The target is a molybdenum cofactor biosynthesis protein.

Target sequence: MTGLYYEEFEVGQTIEHEKRRTVSESDNQQFCDMTMNQQPLHLDAEFASETQFGERLVNGLYTMSLAVGLSIPDTTDGTIVANLSYDDVSHPNPVFHGDTLRAQTTVLDKRETSDGERGVVTMNVEVFNQDDDLVCEFERTALSLKKEFVDAE

Starting binder sequence: NYYKAKLLSQIEALQELRERRADRFYKRAEAGQASPKSFERFSAKHGRFNETIARMEEAYANGDYTYRPR

Predicted structure:
Amino acid sequence: MTGLYYEEFEVGQTIEHEKRRTVSESDNQQFCDMTMNQQPLHLDAEFASETQFGERLVNGLYTMSLAVGLSIPDTTDGTIVANLSYDDVSHPNPVFHGDTLRAQTTVLDKRETSDGERGVVTMNVEVFNQDDDLVCEFERTALSLKKEFVDAE
Amino acid sequence: NYYKAKLLSQIEALQELRERRADRFYKRAEAGQASPKSFERFSAKHGRFNETIARMEEAYANGDYTYRPR
């Protein structure tokens, strides 16, 4: 368990997540299949070769999901109650098979729930490829455990 | 002082993020990809950055280096 309790998040804290991932063709294929997204833009190389991108485009929701996963060891592993929302999602640059993605999180705000038993943490997540291009950005709001209540058990 | 340096770095991180987000928004706007609604959302969020930064700057100026959000 490596996540942060509510009390350990600090507004303005920036965490560059240590893990990275090279996106494989299999990653994109499996995500698209499991989510019933059969867009030829993602899955048909001949179709994609004629688009402005020239290659199959990795599913933007896969990229977003991967970024959350990359953040888990540094933020929420074993310390999250639930994800509450994702907001302001953008995909400013494309992701292709073979791209290596990394993410970083900046804490924007934190506040306790009205009963004081949990905390709400709002974070900005930025995702970059190997060329330092921004490929995805979003806000994530999580309901976090408080260390005070865990220790009191 | 460790806490003084840490608070300053957190303020700077938020200032830098605010500027990166603004640059990214204005690039979209220049490309014709920003609706009136997106300007409203950008403005609201930019304002929230400013409010948070202002509170942290006030704490820094007052020597309260262990700033705690409400």

All structures and binding effects described here were computed, not measured.

## Mutant 1: Arg24 and Lys45

The binder's Arg24, in helix 1, went to Lys, and Lys45, in helix 2, to Met. Arg24 had formed salt bridges with target Glu126 and Glu137 and rested on Leu134, while Lys45 had paired with target Asp88 and Glu139.

Set against the starting design, this mutant was predicted to be a far weaker binder, with no reliable pose. Methionine lacks charge and lysine reaches less far than arginine, so both acidic patches may have lost a partner.

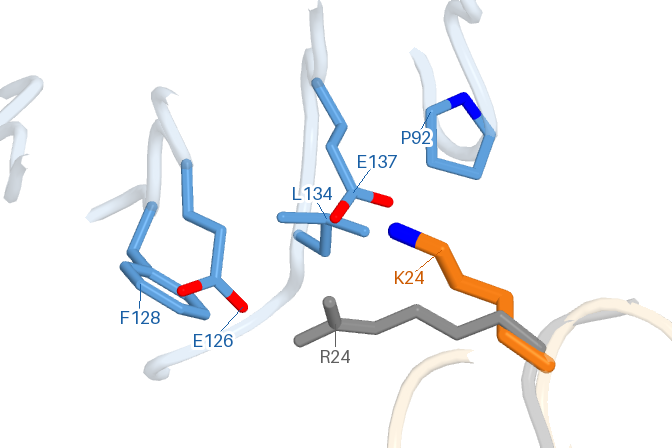
Arg24 to Lys, overlaid on the earlier pose near target Glu126, Leu134 and Glu137, with the old side chain gray, the new one orange and target residues blue. Each close-up shows one of several predicted models, with close polar atoms joined by dashes; only those that persist from model to model count as bonds in the text.

## Mutant 2: Leu17, Arg20 and Thr52

The edits were Leu17 to His, Arg20 to Ala and Thr52 to Tyr. In helix 1, Leu17 had sat on target Thr106 and Asn124, and Arg20 had paired with Glu126. Thr52, in helix 2, had grazed target Val11 and Leu108.

When these were introduced, the predicted complex was much weaker and could not be confidently placed. Lost charge pairing, poorer packing or added bulk could each have contributed.

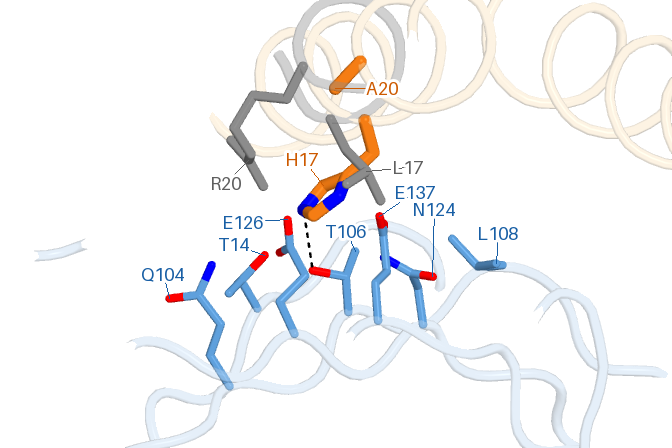
Leu17 to His and Arg20 to Ala, near target Thr106, Asn124 and Glu126.

## Mutant 3: Lys6, Arg21 and Arg24

Helix 1 took Lys6 to Arg, Arg21 to Leu and Arg24 to Pro. Lys6 had paired with target Glu10, Arg21 had engaged target Asp88, Glu137 and Asn124, and Arg24 had bridged target Glu126 and Glu137.

Introduced into the incumbent, these produced a large predicted loss in binding and left the pose uncertain. Positive charge disappeared opposite an acidic surface, and proline probably disturbed the helix too.

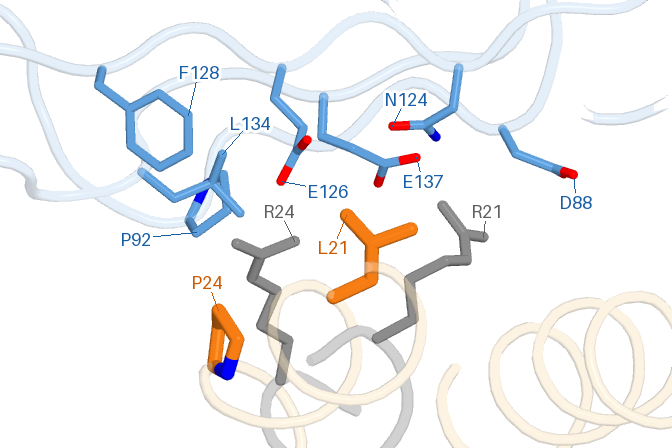
Arg21 to Leu and Arg24 to Pro, near target Asp88, Glu126 and Glu137.

## Mutant 4: Gln10 and Leu17

Gln10 went to Leu and Leu17 to Lys. Gln10, in helix 1, had hydrogen-bonded to target Glu10 and lain against Gly12. Leu17 had covered target Thr106 and Asn124.

With both in the binder, binding was expected to weaken sharply. Leu10 touched target Glu10, Gly12 and Gln13 but lost the hydrogen bond. Lys17 reached target Leu108 and paired with Glu126, though burying a charge there may have cost more than that pairing returned.

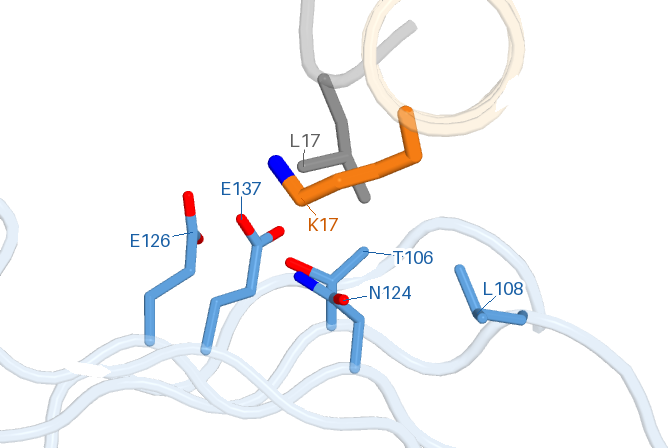
Leu17 to Lys, near target Thr106, Leu108, Asn124 and Glu126.

## Mutant 5: Glu12 and Gln15

Glu12 went to Gln and Gln15 to Glu. Neither helix 1 residue had held a lasting contact with the target.

Swapped into the incumbent, the pair left predicted binding essentially unaltered and was not kept. The new side chains also stayed off the target, and net charge was unchanged.

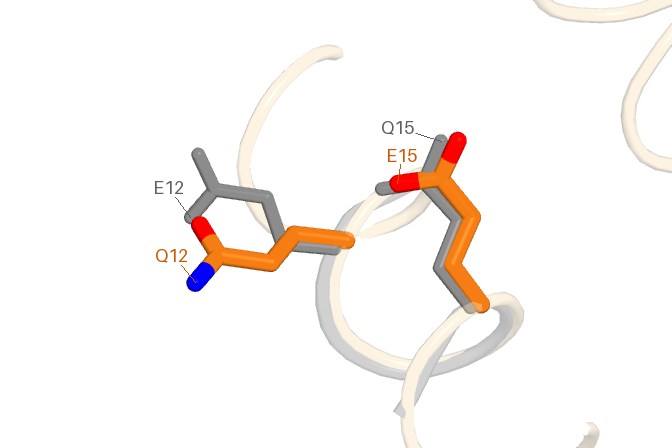
Glu12 to Gln and Gln15 to Glu, with no target residue close enough to draw.

## Mutant 6: Arg21 and Pro69

Arg21 went to Lys and Pro69, in the terminal loop, to Asp. Arg21 had paired with target Asp88 and Glu137 and hydrogen-bonded to Asn124. Pro69 had leaned on target Val11 and Lys110.

The predicted effect on binding was positive, and this mutant became the incumbent. Lys21 kept target Asn124 and Glu137 but released Asp88. Asp69 still touched target Val11, although it sat near the like-charged Asp109. These contacts do not explain the gain.

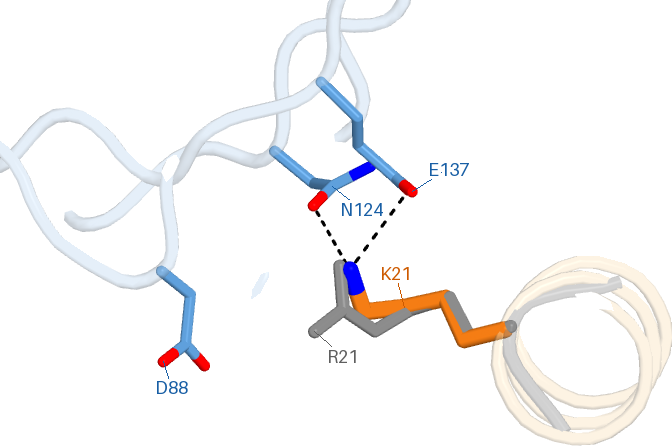
Arg21 to Lys, near target Asp88, Asn124 and Glu137.

## Mutant 7: Gln10 and Arg28

Gln10, which had contacted target Glu10 and Gly12, went to Tyr. Arg28, which had brushed target Ser90 from helix 1, went to Lys.

Against the incumbent, this mutant was a weaker predicted binder. Tyr10 kept the hydrogen bond and spread across target Glu10, Gly12 and Gln13, while Lys28 made no lasting contact. So small a lost contact offers little explanation.

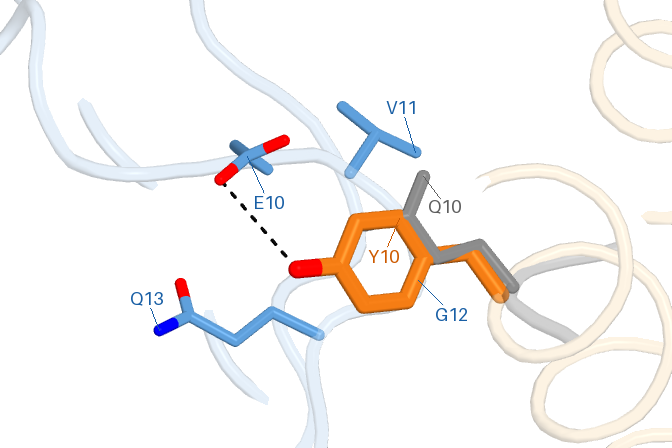
Gln10 to Tyr, near target Glu10, Gly12 and Gln13.

## Mutant 8: Leu17 and Met56

Leu17, over target Thr106 and Asn124, went to Tyr. Met56, which had rested on target Val11 from helix 2, went to Pro.

When both were introduced, the modelled complex was weaker. Tyr17 traded target Thr106 for Leu108 and a hydrogen bond to Glu139, and the binder's Lys21 lost its bond to target Asn124. Pro56 left target Val11 and may have strained its helix.

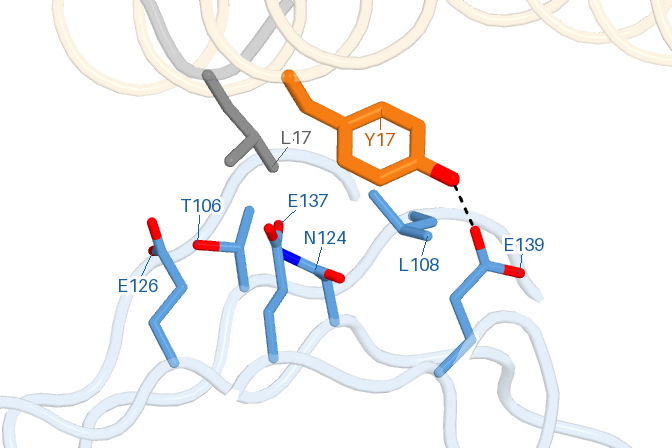
Leu17 to Tyr, near target Leu108, Asn124 and Glu139.

## Mutant 9: Lys6 and Arg20

Lys6 went to His and Arg20 to Tyr. They had formed salt bridges with target Glu10 and Glu126, respectively.

In the incumbent, these edits produced a steep predicted loss, with no dependable pose. Histidine is mostly neutral and tyrosine uncharged, so both ion pairs were probably lost.

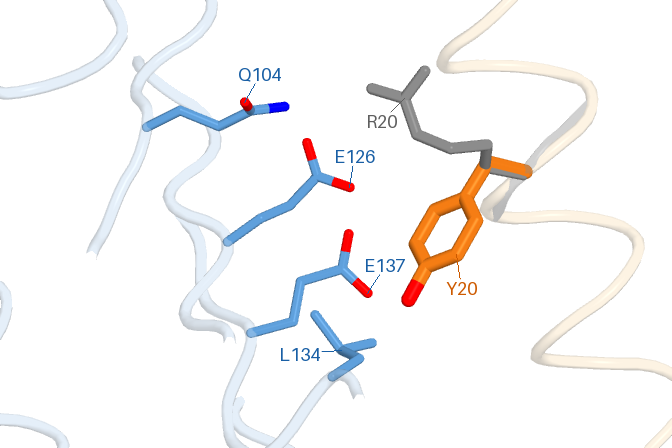
Arg20 to Tyr, overlaid on the earlier pose near target Glu126, Leu134 and Glu137.

## Mutant 10: Gln10, Leu17 and Arg70

The edits were Gln10 to Tyr, Leu17 to Ile and Arg70 to Gln. Gln10 had touched target Glu10 and Gly12, Leu17 had touched target Thr106 and Asn124, and the terminal Arg70 had no regular partner.

With these in place, binding was expected to improve, and all three were carried forward. Tyr10 repeated its mutant 7 contacts, and Gln70 grazed target Lys110. Ile17 added target Leu108, as did the binder's Leu14. Nearby, the binder's Arg20 gained target Leu134 and Glu137, while Arg24 gave up Glu126 and Leu134, and Lys21 gave up Glu137.

Snugger nonpolar packing on the target's strands may have helped. Tyr10 had also appeared in a losing mutant, and no edit could be credited alone.

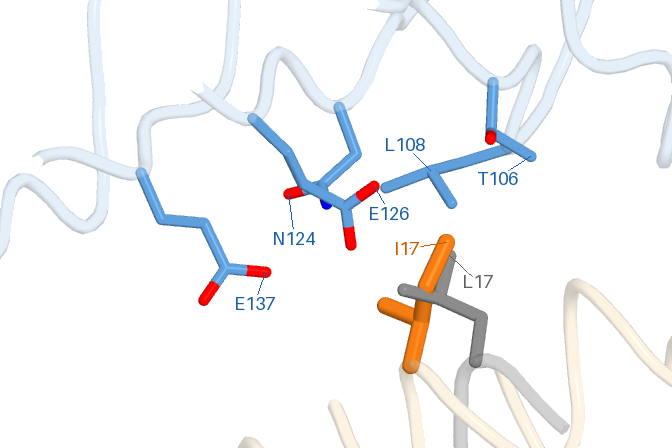
Leu17 to Ile, near target Thr106, Leu108 and Asn124.

## Mutant 11: Ala13 and Arg68

Ala13, in helix 1, went to Val, and Arg68, in the terminal loop, to His. Ala13 had skimmed target Gly12, Thr14 and Thr106. Arg68 had hydrogen-bonded to the backbone of target Glu7 and Phe9 and lain against Glu10, close to the like-charged Lys110.

Swapped into the incumbent, the edits impaired predicted binding. Val13 pressed on target Thr106, and His68 kept only Glu10. The binder's Lys45 also lost target Asp88. Histidine's shorter reach or crowding by valine may have been responsible.

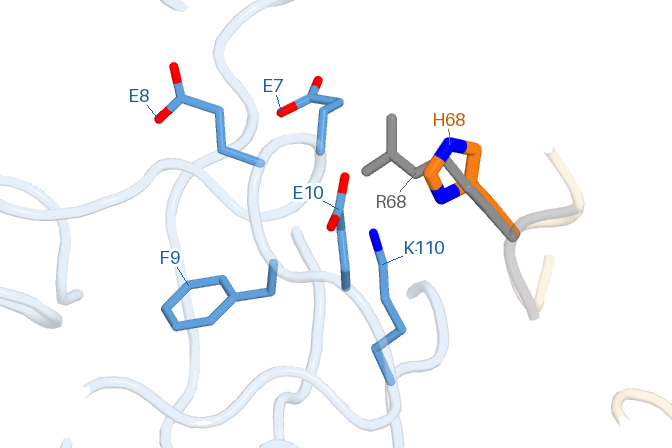
Arg68 to His, near target Glu7, Phe9 and Glu10.

## Mutant 12: Leu14, Lys21 and Arg68

Leu14 went to Ser, Lys21 to Gln and Arg68 to His. Leu14, in helix 1, had covered target Gly12 and Leu108. Lys21 by now bridged target Asp88 and Glu139 while bonding to Asn124, and Arg68 had held the target's backbone at Glu7 and Phe9.

The predicted effect was strongly negative, and no convincing pose emerged. Shedding nonpolar packing and positive charge together probably removed too much support.

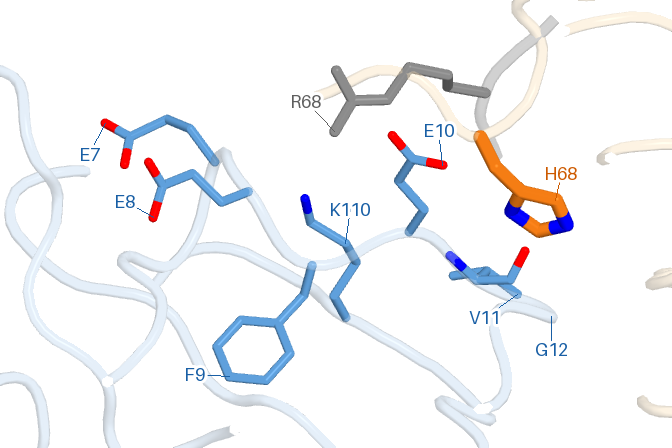
Arg68 to His, overlaid on the earlier pose near target Glu7, Phe9 and Glu10.

## Mutant 13: Leu14 and Asp69

Leu14, against target Gly12 and Leu108, went to Tyr. Asp69, against target Val11, went to Asn.

Compared with the incumbent, this mutant was a much weaker predicted binder. Both positions kept their contacts, and Tyr14 added a hydrogen bond to target Leu108's backbone. However, the binder's Met56 lost target Val11, so the larger ring may have disturbed neighboring packing.

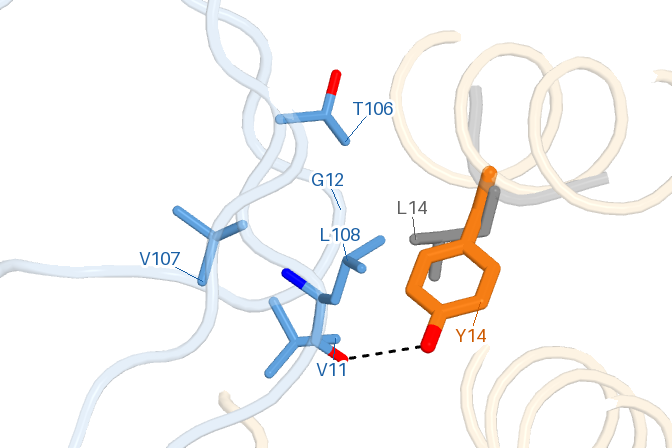
Leu14 to Tyr, near target Val11, Gly12 and Leu108.

## Mutant 14: Arg24 and Phe49

Arg24 went to Lys and Phe49 to Tyr. Arg24 now paired with target Glu137 and hydrogen-bonded to Ser90. Phe49, in helix 2, had rested on target Leu108.

When these were introduced, the computed complex was far weaker. Tyr49 kept its packing and added a hydrogen bond to target Glu139. Lys24 kept its bond to target Ser90 but lost Glu137, and the binder's Arg20 left target Leu134. Together with mutant 1, this suggested that position 24 needs arginine's reach, though the edit was never tested alone.

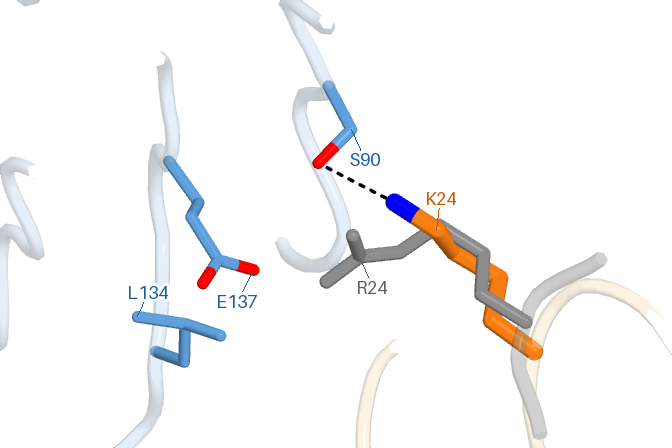
Arg24 to Lys, near target Ser90, Leu134 and Glu137.

## Mutant 15: Lys21 and Lys45

Lys21 went to Ile and Lys45 to Met. Both lysines had formed salt bridges with target Asp88 and Glu139, and Lys21 had also bonded to Asn124.

Introduced into the incumbent, the edits caused a large predicted loss, with no trustworthy pose. Those target carboxylates probably faced nonpolar side chains with nothing to balance their charge.

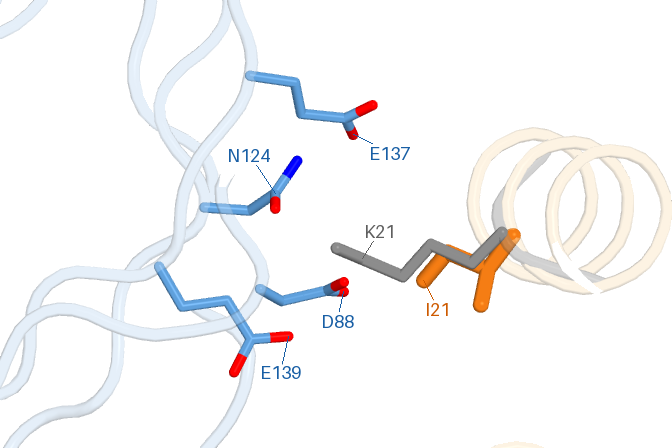
Lys21 to Ile, overlaid on the earlier pose near target Asp88, Asn124 and Glu139.

## Mutant 16: Tyr3 and Glu16

Tyr3 went to Glu and Glu16 to Arg. Neither helix 1 residue had made consistent contact with the target.

With both in the binder, binding was expected to improve, and the mutant became the incumbent. Glu3 stayed off the target, while Arg16 formed a salt bridge with target Glu126. The binder's Arg68 lost its bond to target Glu7 and no longer sat near Lys110. Reversing a negative charge beside an acidic patch was the likeliest benefit, though it was not isolated.

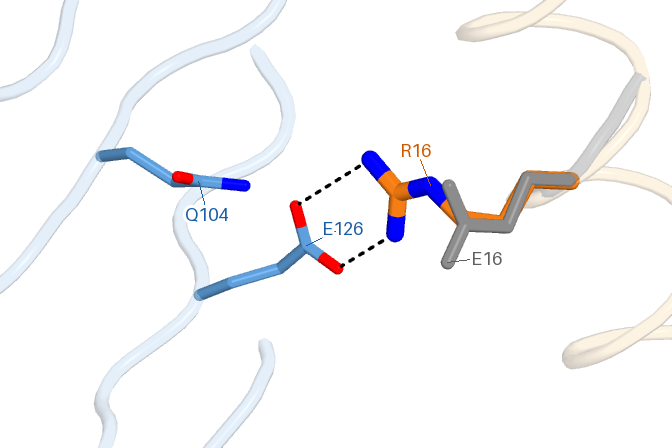
Glu16 to Arg, near target Gln104 and Glu126.

## Mutant 17: Ala13 and Asp69

Ala13, lightly touching target Gly12, Thr14 and Thr106, went to Leu. Asp69, on target Val11, went to Arg.

Swapped into the incumbent, these severely impaired predicted binding. Leu13 met target Thr14, and Arg69 kept Val11 and gained a salt bridge to Asp109. But the binder's Lys6 and Tyr10 both lost target Glu10. As in mutant 11, extra bulk at position 13 may have unseated helix 1.

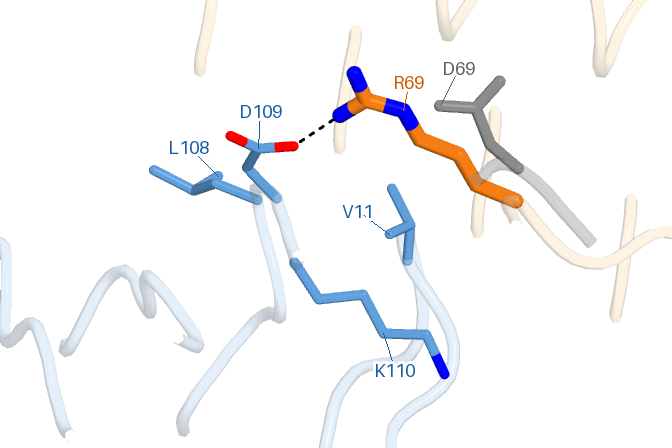
Asp69 to Arg, near target Val11, Asp109 and Lys110.

## What the target wants

The best design was mutant 16, predicted to bind far better than the start, with a confidently modelled interface. It carried Tyr3 to Glu, Gln10 to Tyr, Glu16 to Arg, Leu17 to Ile, Arg21 to Lys, Pro69 to Asp and Arg70 to Gln.

Final binder sequence: NYEKAKLLSYIEALQRIRERKADRFYKRAEAGQASPKSFERFSAKHGRFNETIARMEEAYANGDYTYRDQ

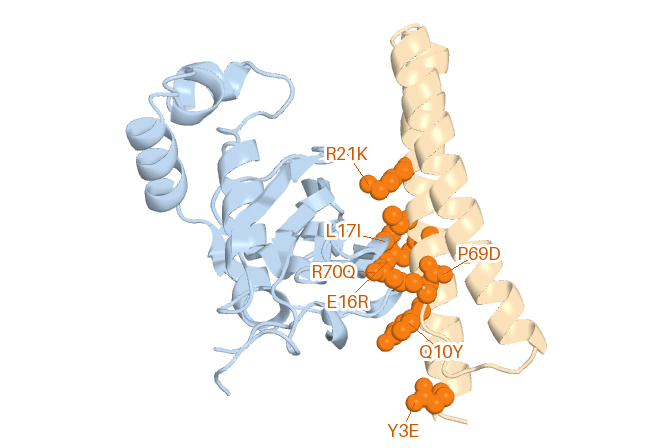
The whole final complex, with the target pale blue, the binder pale orange and side chains that differ from the start as orange spheres.

Because edits always came in groups, preferences at single positions remain inferences. Above all, the predictions favored positive charge facing the target's acidic residues. The binder's Arg16, Arg20 and Arg24 served target Glu126 and Glu137, and its Lys21 and Lys45 served target Asp88 and Glu139. At target Glu10, the binder's Lys6 and Arg68 supplied charge, while Tyr10 added a hydrogen bond and packing.

Between these patches, the predictions favored closely fitting nonpolar side chains: the binder's Leu14, Ile17 and Phe49 around target Leu108, Met56 on target Val11, and a small Ala13.

They disfavored neutralizing the interface lysines and arginines, shortening Arg24, enlarging positions 13 and 14, putting polar or charged groups at 17, and placing proline within a helix. An added hydrogen bond or salt bridge was no guarantee of better predicted binding, especially when existing contacts were lost along the way.